Mutations in a minibinder against a DUF4170 domain-containing protein

The target is a DUF4170 domain-containing protein from Roseivivax marinus.

Target sequence: MQDLHLVFGGELVTPERDEFKDPSDLHVVGVFPTREAGREAWAEWAQKTVDNAHMRYFLVPLGDRVGSGAASA

Starting binder sequence: SRAEHRRLLAAFERLYRRFEQGPTEEDRIEFARLAFEVLEVMRAAGMKVPAPVPAYKPGPAGDDENSKIFMRPAIQLLRLLLAQ

Every structure and binding outcome here comes from computation rather than experiment.

1. The P60E/Q76D mutant is predicted to bind about as tightly as the starting design, which remains the running best. In the binder's loop, P60 has no steady partner, and E60 only grazes target D3. On helix 3, D76 rests against target P23 as the glutamine does. The pose shifts, but neither new carboxylate finds a salt bridge.

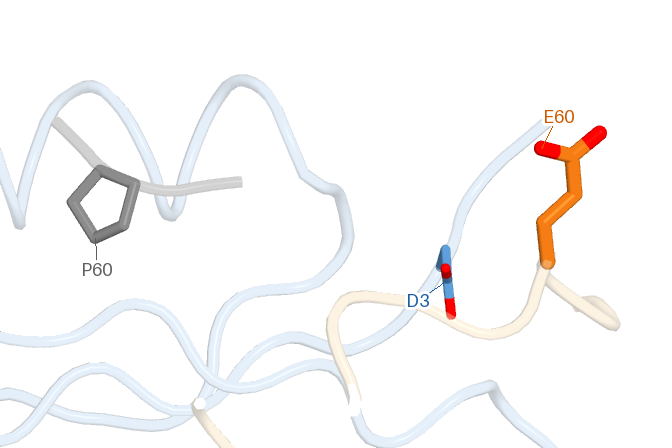
P60E near target D3, with the old binder laid onto the new pose, the old side chain gray, the new one orange and the target residue blue. Throughout, dashed lines are the polar contacts of just the one model drawn; a bond that most other predictions lack is treated as absent in the text.

2. M42I with P50Y is expected to reduce affinity. On binder helix 2, I42 turns a glancing contact with target V28 into packing. In the loop, Y50 trades proline's packing on target V28 for a backbone hydrogen bond to it, and reaches target W45. The pose shifts and binder L80 leaves target P23, so the rearrangement may cost more than the new contacts return.

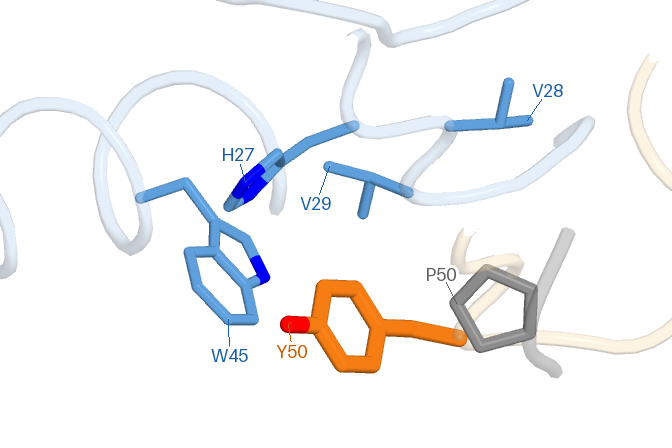
P50Y with target H27, V28, V29 and W45.

3. The F70I/R72H mutant is predicted to bind much more weakly, and cannot be placed reliably on the target. In the running best, F70 on helix 3 lies against target strand residues L6 and F8, while binder R72 forms a salt bridge and a hydrogen bond with target D18. Isoleucine lacks the aromatic ring, and histidine is shorter than arginine and mostly uncharged, so either mutation could be responsible.

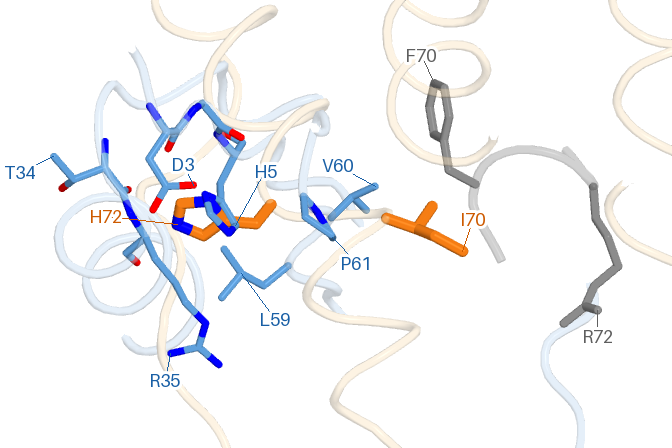
F70I and R72H laid onto the earlier pose, with target residues including L4, H5, L59 and V60.

4. A large loss of affinity is expected for A32R with P52T. Binder A32, on helix 2, sits against target L62, whereas P52 in the loop has no stable contact. The mutant's binding mode is uncertain, but a long, charged arginine plausibly fits poorly where a methyl group meets a leucine.

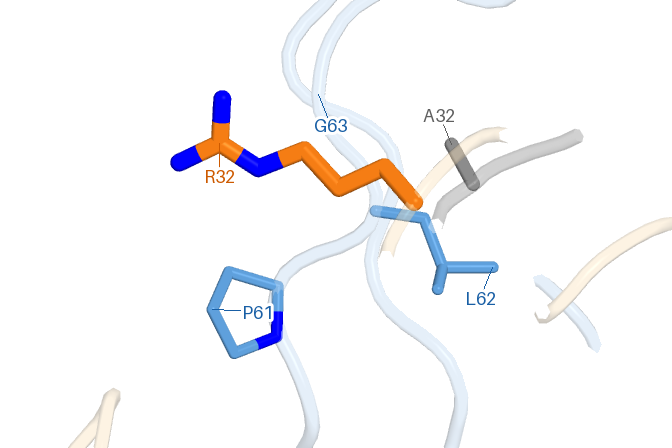
A32R with target P61, L62 and G63.

5. Combining F31I and P73D is predicted to weaken binding greatly, leaving no well-defined complex. Binder F31 on helix 2 ordinarily covers target V60 and L62, and P73 on helix 3 meets target F20 and L26. Both patches are nonpolar, so shrinking one side chain and charging the other could each do harm.

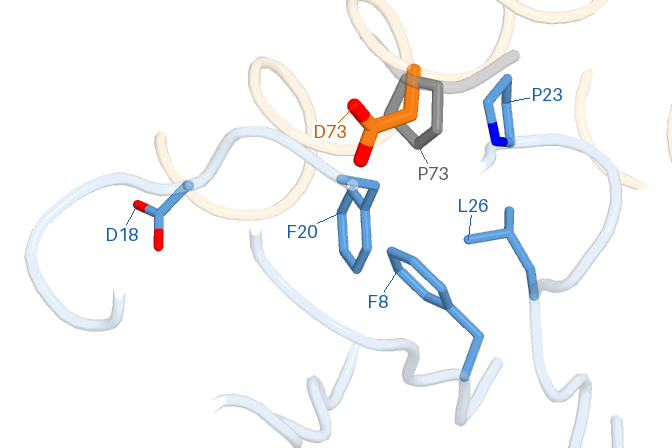
P73D laid onto the earlier pose, with target F8, D18, F20, P23 and L26.

6. I29N with A55K is expected to leave affinity essentially unchanged, and neither is kept. Binder position 29, on helix 2, has no steady target contact before or after. In the loop, K55 brushes target R65, where alanine has no partner. Binder P73 also gains target P23, without evident benefit.

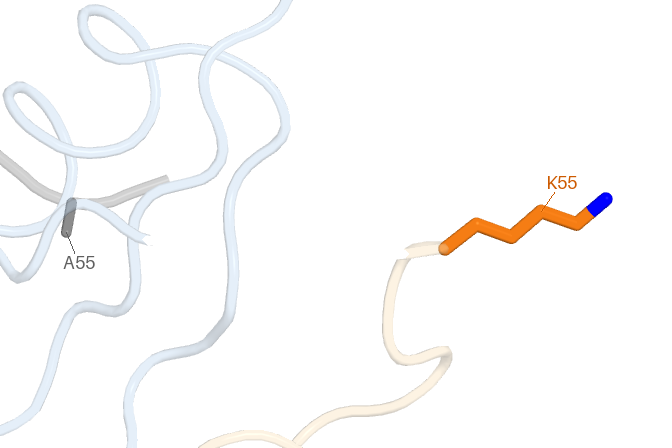
A55K with the old binder laid onto the new pose and no target residue close enough to draw.

7. The F36L/M42H mutant is predicted to bind far more weakly, with no dependable pose. In the running best, F36 on helix 2 spans target L4, V31 and L62, and M42 skims target L26 and V28. Leucine may be too small to bridge the first patch, while histidine brings polarity to the second.

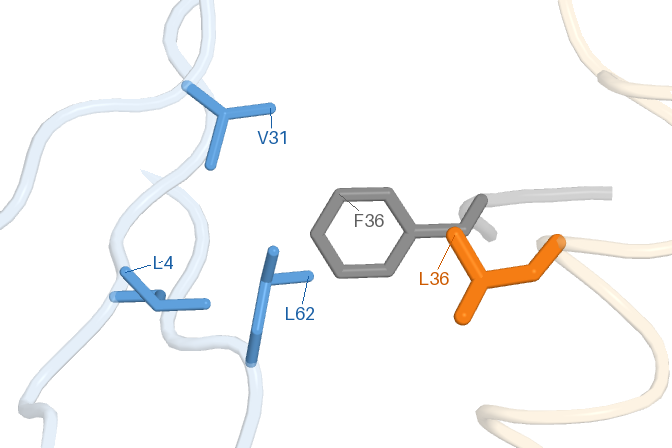
F36L laid onto the earlier pose, with target L4, V31 and L62.

8. The A35V/S67A mutant is predicted to bind more tightly and becomes the running best. On helix 2, V35 packs against target L62, which alanine hardly reaches. On helix 3, S67 lightly touches target V60 and P61, and A67 keeps only the former. As the pose shifts, binder N66, I69 and F70 gain target F58, F8 and L26, respectively, while binder L77 and L80 leave target P23. Fuller nonpolar packing probably helps, though neither mutation is tested alone.

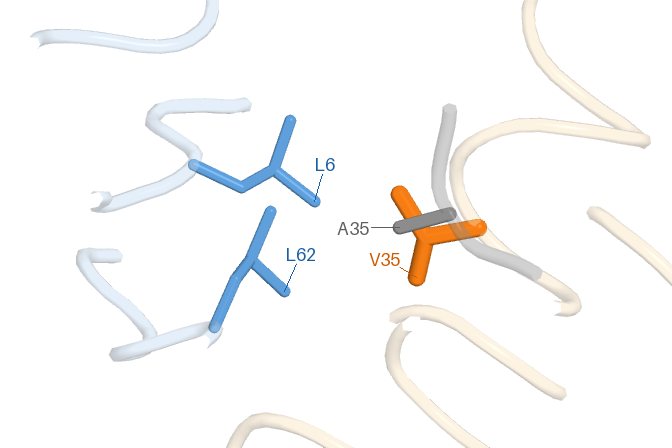
A35V with target L6 and L62.

9. G59L with A67I is expected to reduce affinity sharply. Beforehand, binder loop residue G59 lies just within reach of target L62, G63 and D64, and binder A67 skirts target V60. No reliable complex emerges for the mutant. Either site may lack room for a large side chain, or the loop may need glycine's flexibility.

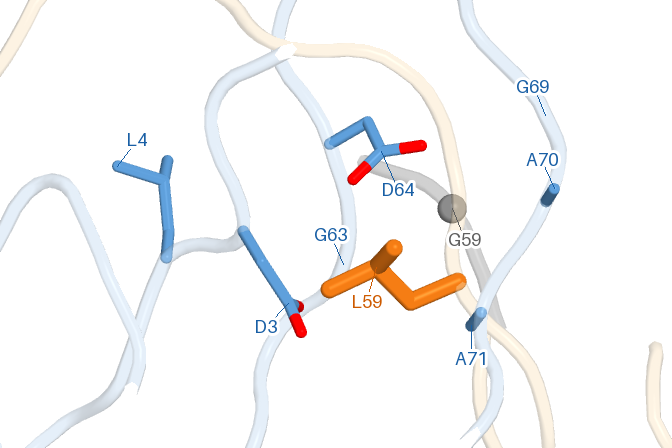
G59L laid onto the earlier pose, with target residues including D3, L4, G63 and D64.

10. Much weaker binding is predicted for A32G with V49F. Without its methyl group, binder residue 32 only grazes target L62 and R65. In the loop, F49 keeps valine's contact with target V28 and adds H27. The pose shifts, giving binder D63 a salt bridge to target R35 but separating binder P50 from target V29. The lost packing may outweigh these additions.

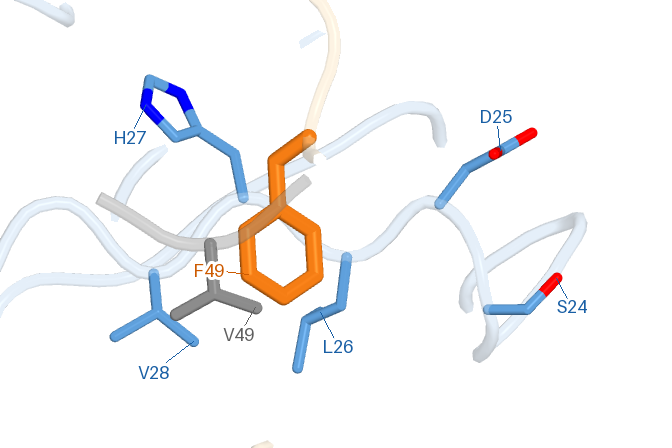
V49F with target S24 through V28, the old binder laid onto the new pose.

11. The A61Q/F70K mutant is expected to have far lower affinity, and its placement is unresolved. In the running best, loop residue A61 lightly touches target P61 and L62, and F70 nestles among target L6, F8 and L26. A charged lysine is likely costly in that hydrophobic cluster. As in mutant 3, the ring is lost alongside a second mutation, so its share is uncertain.

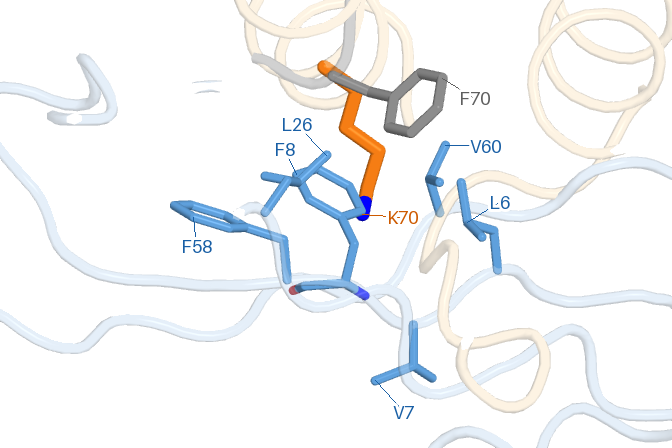
F70K laid onto the earlier pose, with target residues including L6, F8, L26 and F58.

12. L39P with A61L is predicted to weaken binding severely and yields no trustworthy pose. Proline replaces the leucine that meets target V28, and may distort binder helix 2 because it cannot donate a backbone hydrogen bond. Binder L61, like Q61, may crowd the loop near target P61 and L62.

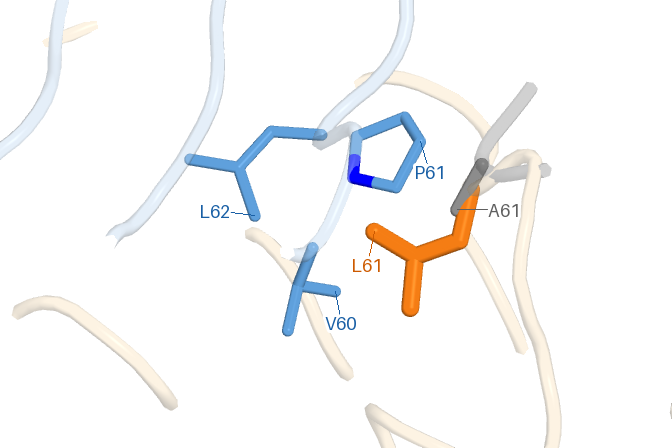
A61L with target V60, P61 and L62.

13. The V49W/P60I mutant is predicted to bind much more weakly. W49 loses valine's hold on target V28. Binder residue 60, previously at the edge of target L62 and G63, now lies against target W42 and L59 in a shifted pose. Binder F36 gains target L4, but binder P50 and Y56 lose target G30 and L4, respectively, suggesting a poorly seated loop.

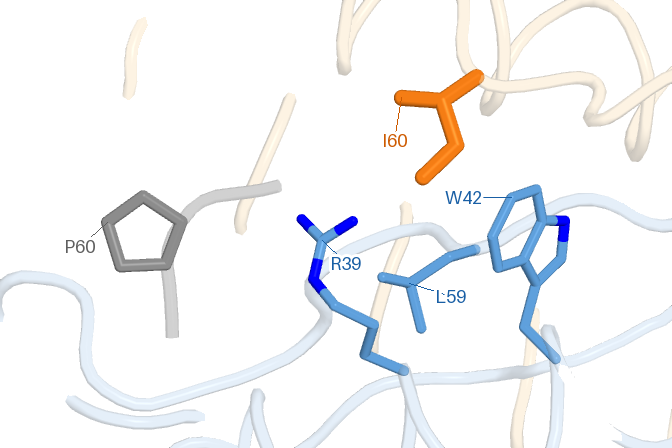
P60I with target R39, W42 and L59, the old binder laid onto the new pose.

14. H5L with Q76S is expected to enhance affinity, and both mutations join the running best. Binder position 5, on helix 1, has no steady target contact in either form, and S76 retains glutamine's contact with target P23. Elsewhere, binder V35, F36 and V53 gain target L6, L4 and P33, respectively, while binder F36 loses target L62 and binder N66 loses target V60. Contacts at the mutated sites do not explain the gain.

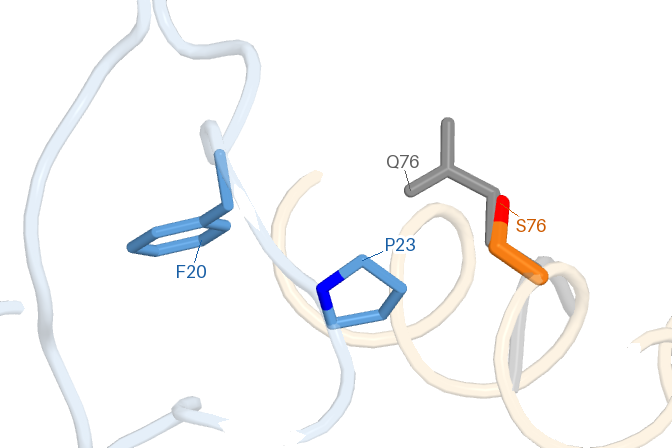
Q76S with target F20 and P23.

15. P60E with N66E is expected to reduce affinity greatly. On helix 3, N66 lies against target F58 and hydrogen-bonds to the backbone of target L59; E66 exchanges both for packing on target V60. Binder residue 60 keeps only target G63 of its faint contacts. Binder G59 and G62 lose backbone hydrogen bonds to target L62 and P61, and binder V35 leaves target L6. Loss of the asparagine amide is the likelier cause, since mutant 1 tolerates P60E, albeit in a different background.

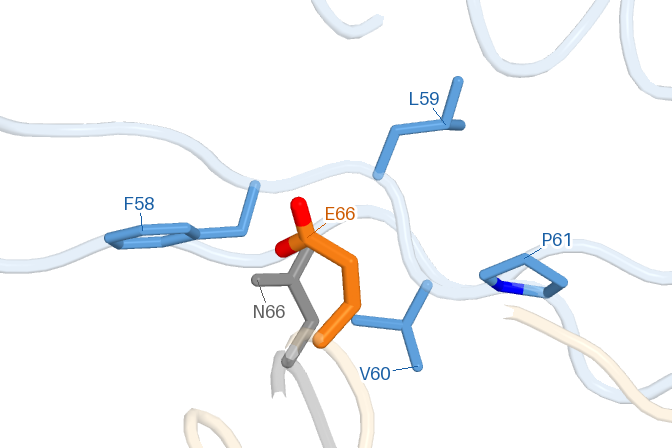
N66E with target F58, L59, V60 and P61.

16. Tighter binding is predicted for V53S with A61S, making this mutant the running best. S53 gives up valine's packing on target L4 and P33, while S61 stays in light contact with target V60 and P61 and also brushes L62. Binder P52 and Y56 now reach target V31, and Y56 also covers target P33, although binder F36 loses target L4. The loop may settle more favorably, through either serine or both.

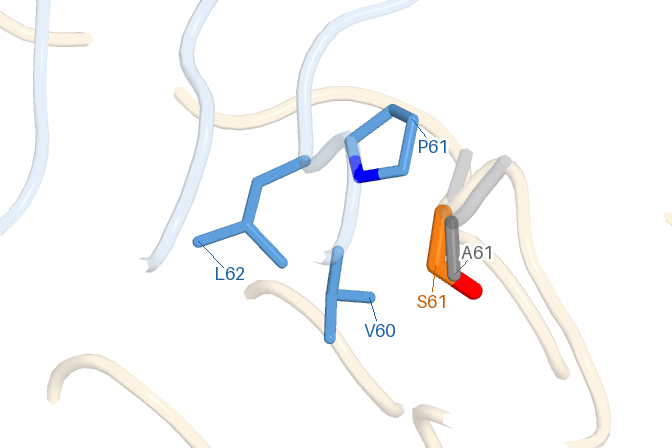
A61S with target V60, P61 and L62.

17. The L39M/D63W mutant is predicted to bind far more weakly. M39 keeps target V28 and adds V31, and W63 in the loop presses on target L59, V60 and P61, which aspartate only skims. The pose shifts, bringing binder F36 onto target L62 and binder M42 onto target V28. However, binder P52 and Y56 lose target V31, and binder A55 loses its hydrogen bond to target Q2. The new packing appears to displace more valuable loop contacts.

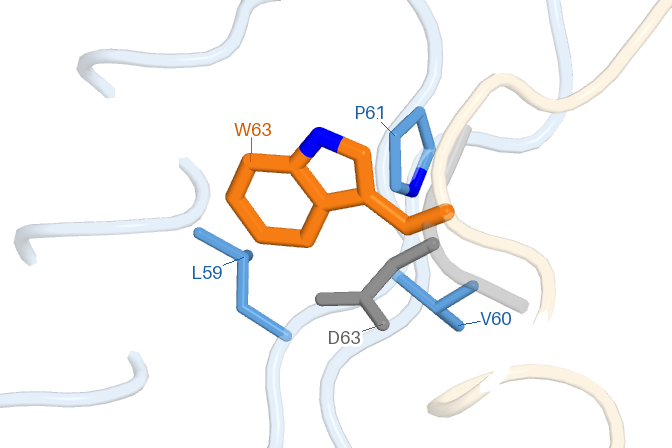
D63W with target L59, V60 and P61.

The overall best is mutant 16, which carries H5L, A35V, V53S, A61S, S67A and Q76S and is predicted to bind much more tightly than the starting design.

Final binder sequence: SRAELRRLLAAFERLYRRFEQGPTEEDRIEFARLVFEVLEVMRAAGMKVPAPSPAYKPGPSGDDENAKIFMRPAISLLRLLLAQ

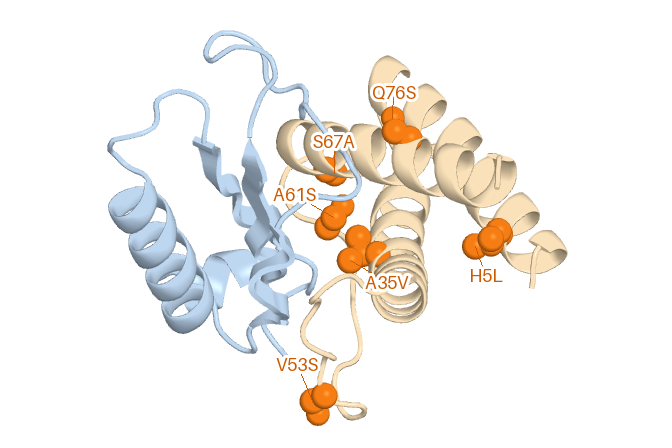
The final complex, with the target pale blue, the binder pale orange and side chains that differ from the start as orange spheres.

The predictions favor a binder that covers the target's hydrophobic strands and nearby loops with closely fitted nonpolar side chains, although paired mutations make each positional preference an inference. On helix 2, this means aromatic F31, small A32 and branched V35 around target L62, with F36 on target V31 and L39 on target V28. On helix 3, it means aromatic F70 against target L6, F8 and L26, and nonpolar I69 and P73 near target F20. Binder N66 and R72 add hydrogen bonds to the target backbone at L59 and D18, and a serine suffices at binder position 76.

In the binder's loop, the predictions favor V49, P50, P52 and Y56 along target V28 to P33, with backbone hydrogen bonds from A55 and K57 to target Q2, and from G59 and G62 to target L62 and P61. They disfavor charge at binder positions 32, 66, 70 and 73, loss of the interface phenylalanines, glycine at 32, proline at 39, and bulky residues at 49, 59, 61, 63 and 67. Extra packing is not expected to help when it unseats the loop.